Scientist: The surface this minibinder covers belongs to a GIY-YIG nuclease family protein from the Rhizobium/Agrobacterium group, and spans strands, helices and nearby loops.

The target sequence is: MTAFVYMMADKPRGVIYTGVTSDLAKRAWEHRNNVHEGYTSKYKAKNLVWSEIHPNIVLAIQREKSLKRYLREWKIRLIEGLNPTWMDLFERLDEIENVYSPHPKTKMWTDYN

The 70-residue starting binder is: SEEERERRGRRILRDMLFKVTMIIDAKEAGDPQGAEYYRNKAIALLVEFAEVIGLSEEDQNLLFEAIENA

Co-folded model of the target and the binder:
Amino acid sequence: MTAFVYMMADKPRGVIYTGVTSDLAKRAWEHRNNVHEGYTSKYKAKNLVWSEIHPNIVLAIQREKSLKRYLREWKIRLIEGLNPTWMDLFERLDEIENVYSPHPKTKMWTDYN
Amino acid sequence: SEEERERRGRRILRDMLFKVTMIIDAKEAGDPQGAEYYRNKAIALLVEFAEVIGLSEEDQNLLFEAIENA
């Protein structure tokens, strides 16, 4: 079973939120529509700017925990390595989710036609 | 049916991973009681998930450890 580790942002190099989900499209939609309560309500990060697919949900959980402890500049480097313009990837989820990638940092941006 | 079981399993997994994210958010916010609340919710969902999709004992233990260490 697969899961995604992902990052949301409000603007380039802005506020960054990290999470894990098995349904990236639904989770990104929930962020955009403010359906979250509790700790995430103060984050205004509505743009999906980075994601990483994991075929093992245990590894995805461990990865999210690790990314939460990353220095801010390390998170920015991850995002800009795959998404240098901080484009909102929500509108491109069909393209991203339809392409399997053992190397998510390059495949998540897929230039495949 | 098998399709209903898979559909239910996917819903439980999604909710479980949401609770896991809430554990980590709570710890970042300095709320250890909130973290334990969401941890208990995630473990309950793991039990249901394991029953629905038939997780092996090894997979259950690995996922339990991941939730406990979140």
């Amino acid at each position: 079973m697969t899961a995604f580790v992902y990052m949301m942002a409000d603007k380039p190099r802005g506020v960054i939120y990290t999470g894990v989900t098995s349904d990236l499209a639904k989770r990104a939609w929930e962020h955009r529509n403010n359906v979250h309560e509790g700790y995430t309500s103060k984050y205004k990060a509505k743009n999906l700017v980075w994601s990483e697919i994991h075929p093992n949900i245990v590894l995805a959980i461990q990865r999210e925990k690790s990314l939460k402890r990353y220095l801010r500049e390390w998170k920015i480097r991850l995002i800009e390595g795959l998404n240098p313009t901080w484009m909102d990837l929500f509108e491109r989820l069909d393209e991203i989710e339809n392409v399997y990638s053992p190397h998510p940092k390059t495949k998540m941006w897929t230039d495949y036609n | 049916s098998e399709e209903e079981r898979e559909r239910r399993g996917r819903r439980i997994l999604r909710d479980m991973l949401f609770k896991v994210t809430m554990i980590i958010d709570a710890k970042e916010a300095g709320d250890p009681q909130g973290a334990e609340y969401y941890r208990n919710k995630a473990i309950a969902l793991l039990v249901e998930f394991a029953e629905v999709i038939g997780l092996s004992e090894e997979d259950q233990n690995l996922l339990f450890e991941a939730i406990e260490n979140a």

How do they meet?

Colleague: The binder's first helix makes most of the contacts, with its second and third helices adding others. All the structures and binding effects here are computed estimates, which only experiments could confirm.

Scientist: Binder Ala70, at the chain's end, just grazes target Lys65. What does Ala70Gln do?

Colleague: It underperforms the start in silico. No reliable bound arrangement is predicted, so contacts cannot explain why. Alanine stays.

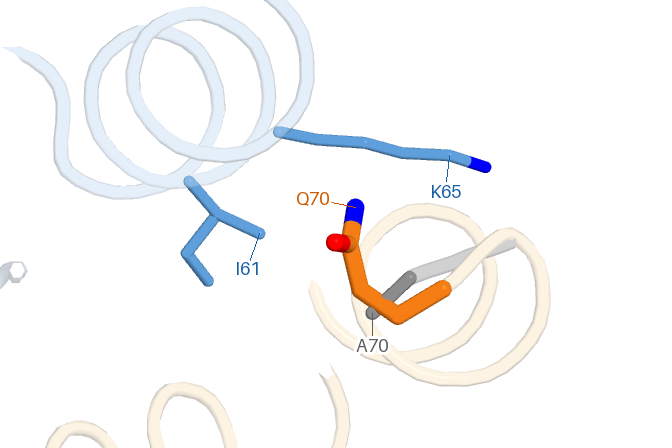
Binder Ala70Gln overlaid on the earlier pose near target Ile61 and Lys65, with the old side chain gray, the new one orange and target residues blue. Only one of the repeated predictions is pictured each time, with dashes for its possible hydrogen bonds; some don't hold up in repeat predictions, and the text doesn't count them.

Scientist: In the first helix, binder Leu17 rests against target Thr21, Ser22 and Ile61. How about Leu17Ile?

Colleague: In silico, that design underperforms the start and is dropped. Its placement is uncertain, but isoleucine branches next to the backbone, which may suit this helical site less well.

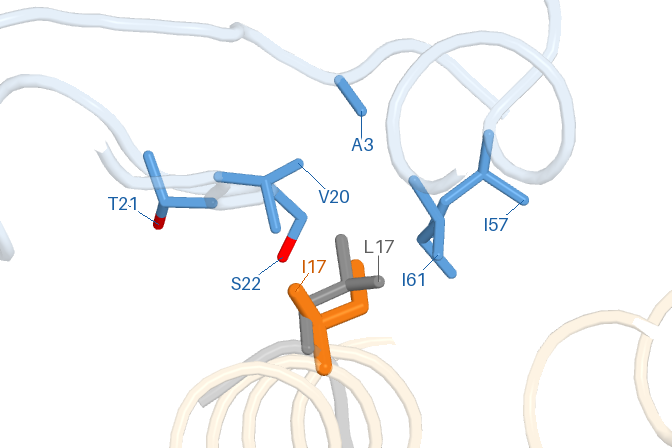
Binder Leu17Ile among target Val20, Thr21, Ser22, Ile57 and Ile61.

Scientist: Binder Arg14, on the same helix, has a backbone hydrogen bond with target Ser22 and a salt bridge to Asp23, and lies against the similarly charged Lys26. What happens with Arg14Leu?

Colleague: It underperforms in silico, leaving the start as the best design so far. There is no dependable model of the complex, though leucine presumably gives up the salt bridge and offers these polar neighbors little in return.

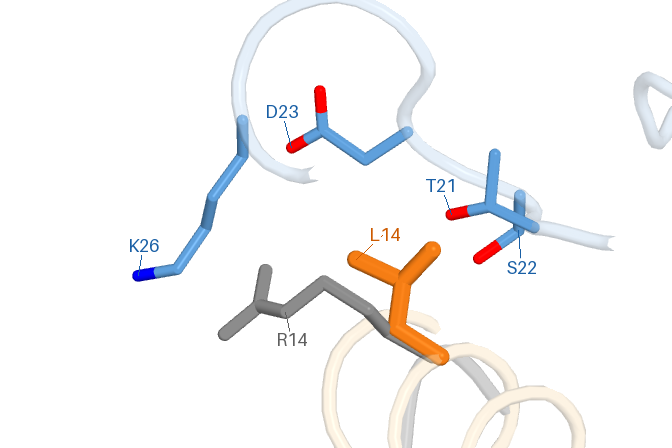
Binder Arg14Leu overlaid on the earlier pose beside target Thr21, Ser22, Asp23 and Lys26.

Scientist: Take Phe18Val, Ile24Val and Ile53Lys together. Binder Phe18 touches target Arg27, binder Ile24 meets target Glu64, Lys65 and Lys68, and binder Ile53, in the second helix, touches target Met1.

Colleague: The combination underperforms the start in silico, and none of it is kept. Its position on the target is unresolved. Reduced nonpolar contact is a plausible cause, but no single substitution can be blamed.

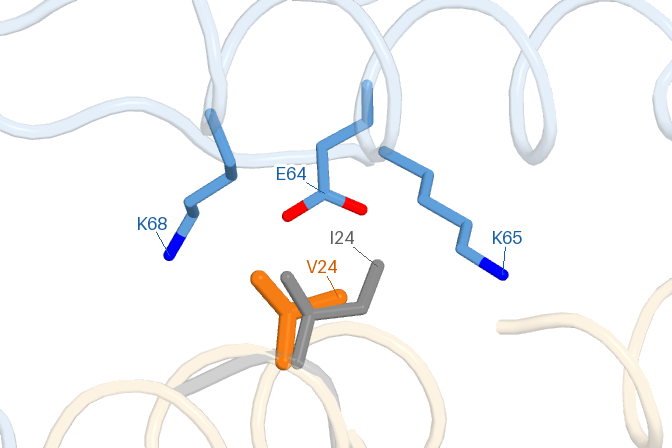
Binder Ile24Val overlaid on the earlier pose near target Glu64, Lys65 and Lys68.

Scientist: Back at binder Arg14, beside target Ser22, Asp23 and Lys26, what about reversing the charge with Arg14Asp?

Colleague: That outperforms the start in silico by a wide margin and becomes the best design so far. Asp14 forms salt bridges with target Lys26 and Arg27, and hydrogen bonds with target Thr21, Ser22 and Arg27, partly through backbone atoms. Binder Phe18 also reaches target His36 and Tyr43. Turning repulsion from Lys26 into attraction probably outweighs the costs: Asp14 lies near the target's acidic Glu30, binder Thr21 loses its hydrogen bond to the backbone of target Val20, and binder Glu28 loses its salt bridge to target Lys68.

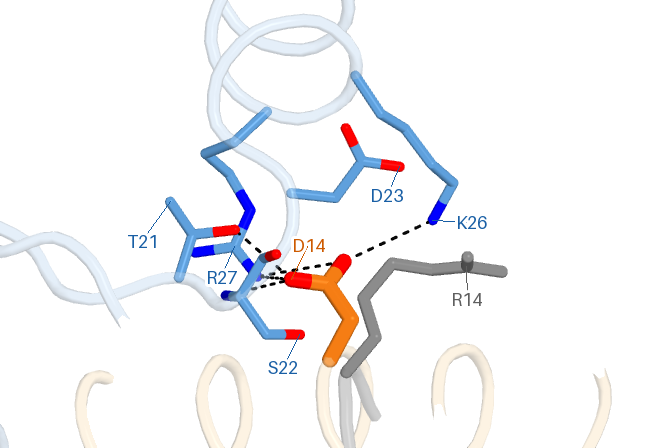
Binder Arg14Asp with target Thr21, Ser22, Asp23, Lys26 and Arg27.

Scientist: With Asp14 carried forward, binder Ile24 in the first helix contacts target Lys65 and Lys68. How does Ile24Val fare alone?

Colleague: It underperforms the best design so far in silico and is set aside. Valine reaches only Lys68. Binder Thr21 regains its bond to the backbone of target Val20 but loses contact with target Glu64. The shorter side chain seems to surrender packing without adding an interaction of its own.

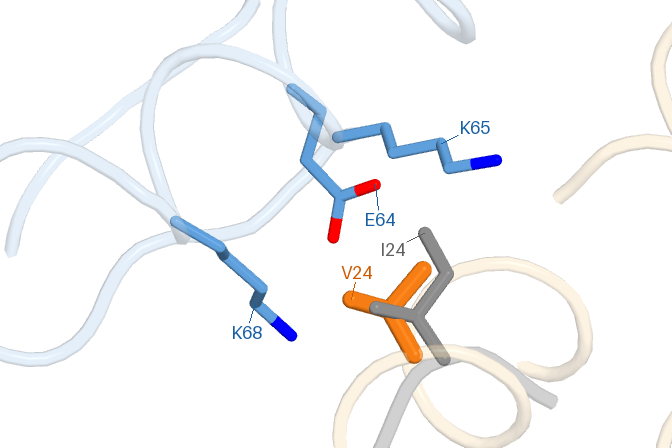
Binder Ile24Val beside target Glu64, Lys65 and Lys68.

Scientist: Consider Asp14Thr, Leu17Met and Phe18Gly. Binder Asp14 pairs with target Lys26 and Arg27, binder Leu17 covers target Val20, Thr21, Ser22 and Ile61, and binder Phe18 meets target Arg27, His36 and Tyr43.

Colleague: This design heavily underperforms in silico and is discarded. Its contacts cannot be assigned with confidence. Threonine lacks the negative charge, while glycine removes the ring and tends to loosen helices. Either could contribute, but the substitutions are not separated here.

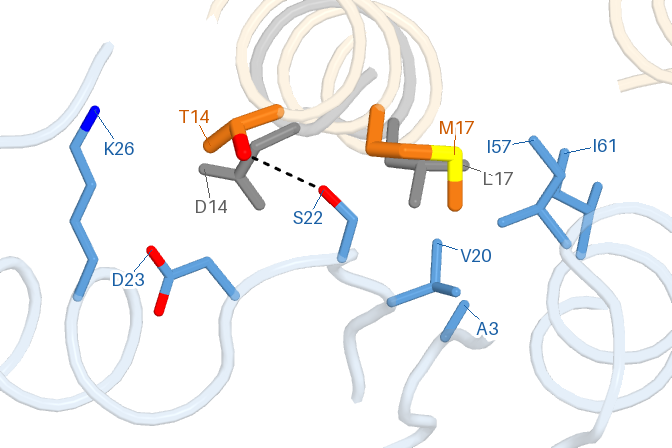
Binder Leu17Met and Asp14Thr near target Val20, Ser22, Asp23, Lys26 and Ile61.

Scientist: What if binder Ile24, against target Lys65 and Lys68, becomes polar through Ile24Thr?

Colleague: In silico it outperforms the best design so far, and takes its place. Thr24 touches both lysines and target Glu64, and hydrogen bonds to Glu64 and Lys68. Binder Thr21 trades its contacts with Glu64 for target Tyr17 and the backbone of target Val20, while binder Asp14 loses its bond to the backbone of target Ser22. Threonine is about the size of valine, so the hydroxyl probably makes the difference among these charged residues.

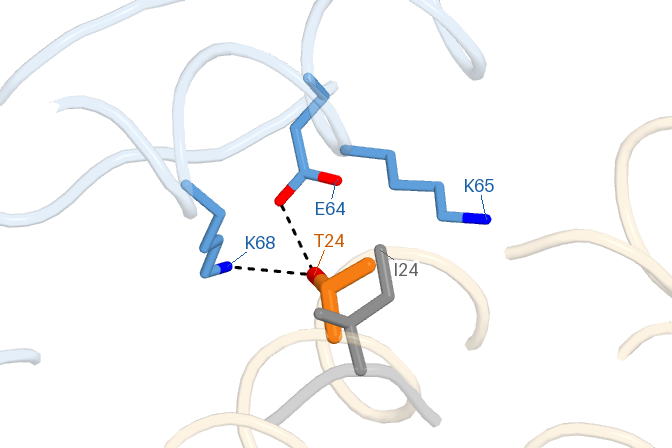
Binder Ile24Thr beside target Glu64, Lys65 and Lys68.

Scientist: On top of Asp14 and Thr24 come Asp25Thr, Glu28Tyr and Ala70Trp. Binder Asp25 hydrogen bonds to target Tyr17, touches Tyr39 and pairs with Lys68. Binder Glu28 now pairs with target Lys42, and binder Ala70 skims target Ile61 and Lys65. What results?

Colleague: The design underperforms by a large margin in silico, so none of these carries forward. Thr25 touches Tyr39 and hydrogen bonds to Lys68, Tyr28 leans on Lys68, and Trp70 on Lys65. Those contacts may not repay the lost salt bridges and Tyr17 hydrogen bond, though each substitution's share is unknown.

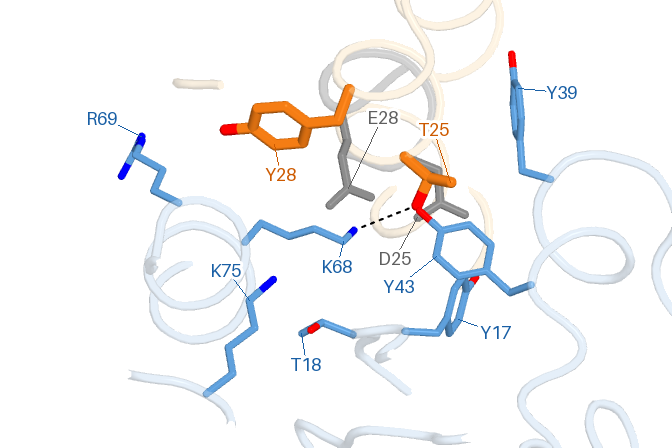
Binder Asp25Thr and Glu28Tyr with target residues including Tyr17, Tyr39, Tyr43 and Lys68.

Scientist: And Ala70Ser alone, where the binder's alanine lightly brushes target Ile61 and Lys65?

Colleague: It ties with the best design so far in silico, and alanine is retained. Serine makes equally faint contact, probably being too short to do more. Binder Met22 picks up target Tyr43, without evident benefit.

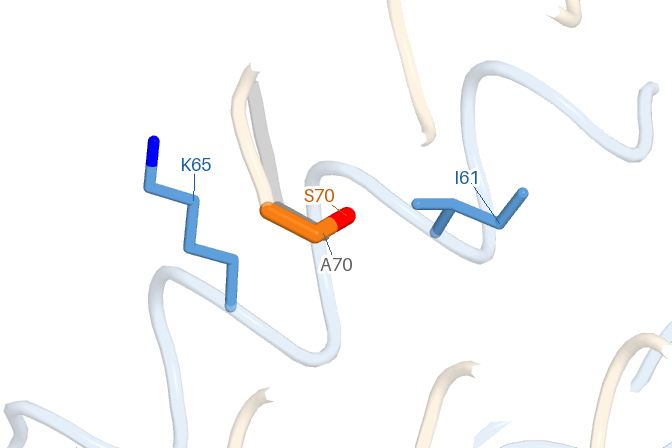
Binder Ala70Ser near target Ile61 and Lys65.

Scientist: How about Asp14Lys, Asp25Ala and Glu28Asp? On the target, the first of those acids pairs with Lys26 and Arg27, the second engages Tyr17, Tyr39 and Lys68, and the third pairs with Lys42.

Colleague: Together they underperform severely in silico and are rejected. No trustworthy binding geometry emerges. Lysine would put positive charge beside a positive patch, and alanine cannot make aspartate's polar contacts, so both are suspects, although neither is isolated.

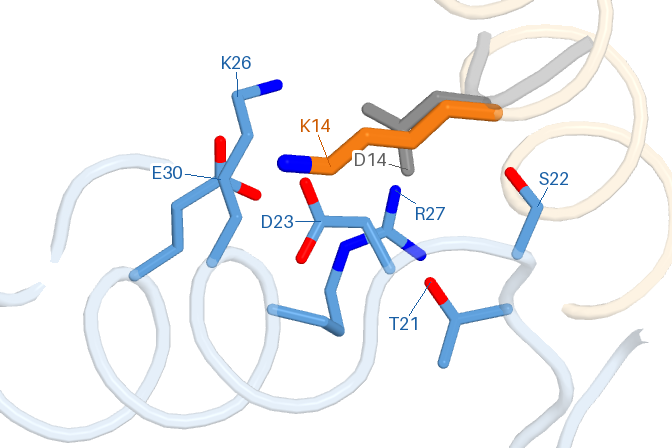
Binder Asp14Lys overlaid on the earlier pose near target Asp23, Lys26, Arg27 and Glu30.

Scientist: Another design combines Gln60Arg, Asn61Gln and Ala70Leu. Binder Gln60 and Asn61, in the third helix, have no consistent target contact, and Ala70 only skims target Ile61 and Lys65. How does it do?

Colleague: It outperforms the best design so far in silico, and all three substitutions carry forward. Leu70 settles against Ile61 and Lys65, while Arg60 and Gln61 stay clear of the interface. Binder Ala66 loses contact with target Ile61, and binder Lys27 no longer sits near the like charge of target Lys65. Leucine's nonpolar packing is a plausible explanation, but the other substitutions may contribute indirectly.

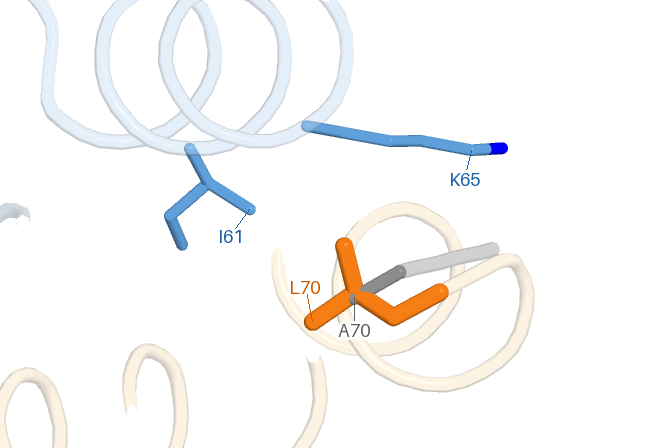
Binder Ala70Leu beside target Ile61 and Lys65.

Scientist: In that design, binder Arg10 in the first helix makes only glancing contact with target Ser22. What does Arg10Ser change?

Colleague: Performance is about level in silico, so arginine stays. Serine grazes the same residue, suggesting that this position contributes little to the interface.

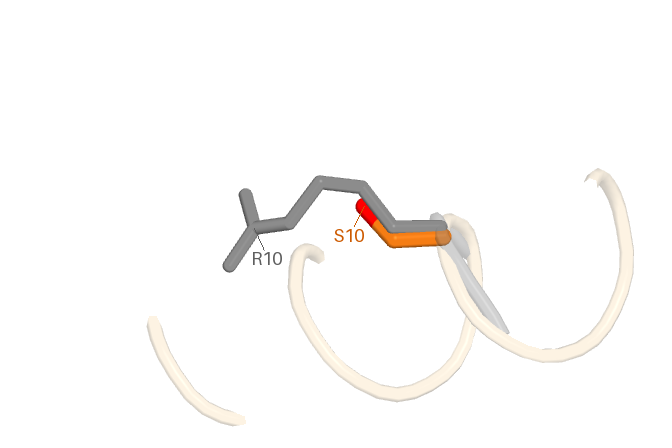
Binder Arg10Ser, with no target residue close enough to be drawn.

Scientist: Binder Glu28 now just brushes target Lys68. What about Glu28Asp by itself?

Colleague: The two designs are comparable in silico, and glutamate remains. Aspartate keeps the charge and the marginal contact. That suggests the earlier combination containing it suffered from Asp14Lys, Asp25Ala or both, although the background differs.

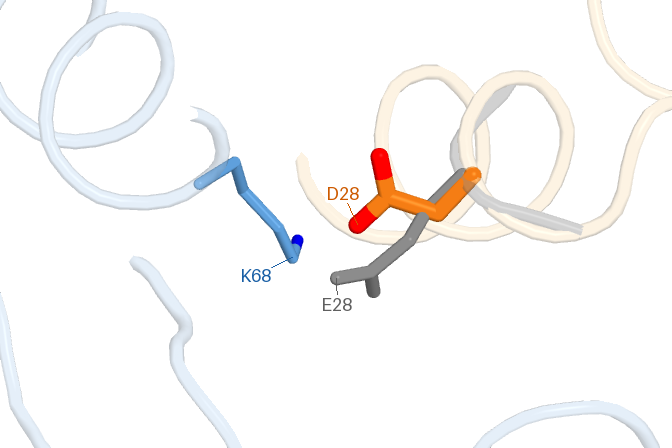
Binder Glu28Asp near target Lys68.

Scientist: Binder Thr21, in the first helix, lies against target Tyr17 and hydrogen bonds to the backbone of target Val20. What follows from Thr21Trp?

Colleague: It greatly underperforms the best design so far in silico and is not kept. Tryptophan loses both interactions and touches target His31 instead. Binder Asp25 also loses its hold on target Tyr17, although binder Glu28 gains a salt bridge to target Lys68. The ring is probably too bulky to sit against the strand, and disturbs the neighboring hydrogen bonds.

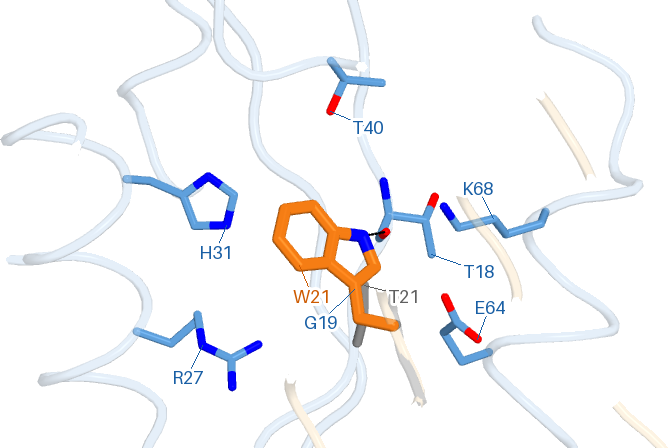
Binder Thr21Trp with target residues including Thr18, Gly19, His31, Glu64 and Lys68.

Scientist: What of Leu17Met alone, where the binder's leucine covers target Val20, Thr21, Ser22 and Ile61?

Colleague: In silico it roughly matches the best design so far, which keeps leucine. Methionine exchanges contact with target Ser22 for Ile57. Binder Asp14 loses its backbone hydrogen bond with Ser22, and binder Asp25 comes near the target's acidic Glu64. A flexible nonpolar chain apparently adapts here more readily than isoleucine does in the starting design.

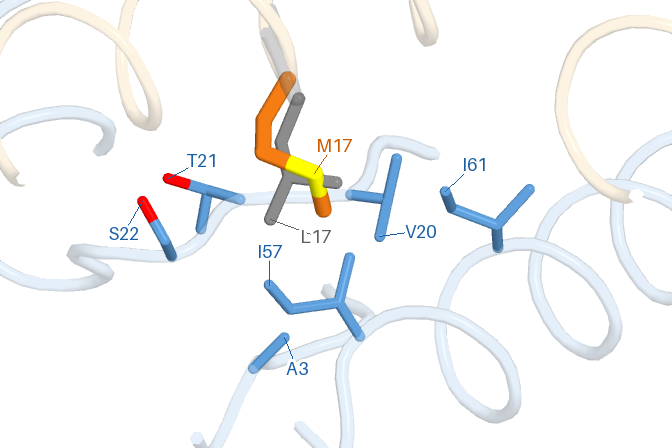
Binder Leu17Met among target Val20, Thr21, Ser22, Ile57 and Ile61.

Scientist: Binder Phe64, in the third helix, has no lasting contact with the target. How does Phe64Lys fare?

Colleague: It makes no appreciable difference in silico, and phenylalanine stays. Lysine does not engage the target either, which probably explains why so large a chemical change is tolerated.

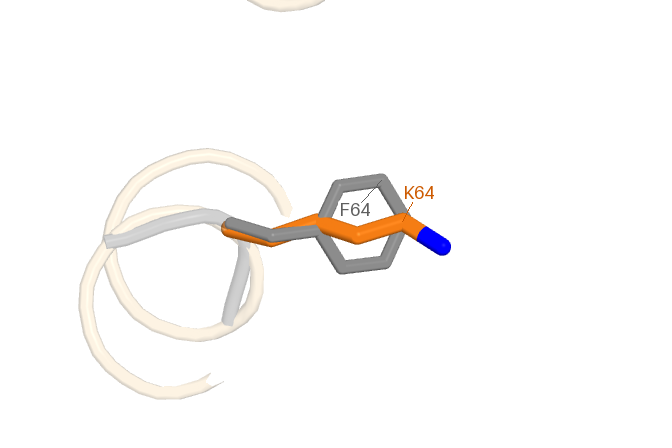
Binder Phe64Lys, with no target residue near enough to show.

Scientist: Which design is best overall?

Colleague: The one with Arg14Asp, Ile24Thr, Gln60Arg, Asn61Gln and Ala70Leu. It far outperforms the start in silico, and its interface is predicted with confidence.

Its sequence is: SEEERERRGRRILDDMLFKVTMITDAKEAGDPQGAEYYRNKAIALLVEFAEVIGLSEEDRQLLFEAIENL

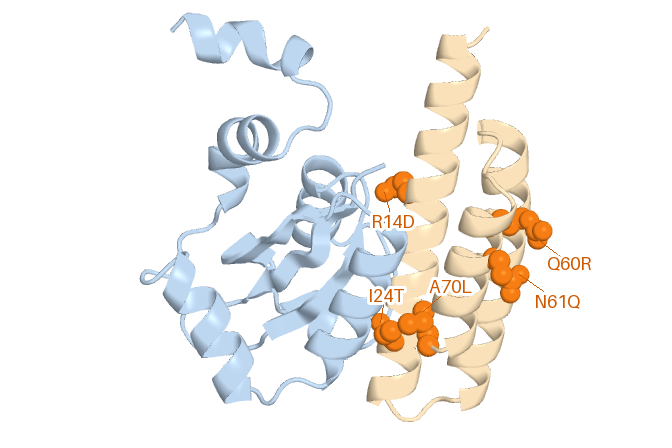
The whole final complex, with the target pale blue, the binder pale orange and side chains that differ from the start as orange spheres.

Scientist: So what does this target want from a binder?

Colleague: The predictions favor a first helix that answers the target's positive charges. Binder Asp14 pairs with target Lys26 and Arg27, and binder Asp25 engages target Tyr17 and Lys68, though Asp25 is never varied alone. They also favor small hydroxyl-bearing side chains: binder Thr21 against the target's strand, and binder Thr24 between target Glu64 and Lys68.

Nonpolar contacts complete the modelled interface. Binder position 17 takes leucine or methionine against target Val20 and Ile61. Binder Phe18 against target Arg27 and His36, and binder Leu70 against target Ile61 and Lys65, look useful, but that evidence comes from combined substitutions. Binder positions 10, 28 and 64 tolerate the single substitutions tried.

In the binder, the predictions argue against positive charge or leucine at 14, isoleucine at 17, a bulky ring at 21, valine at 24 and glutamine at 70. More tentatively, they discourage removing the ring at 18 or the acid at 25.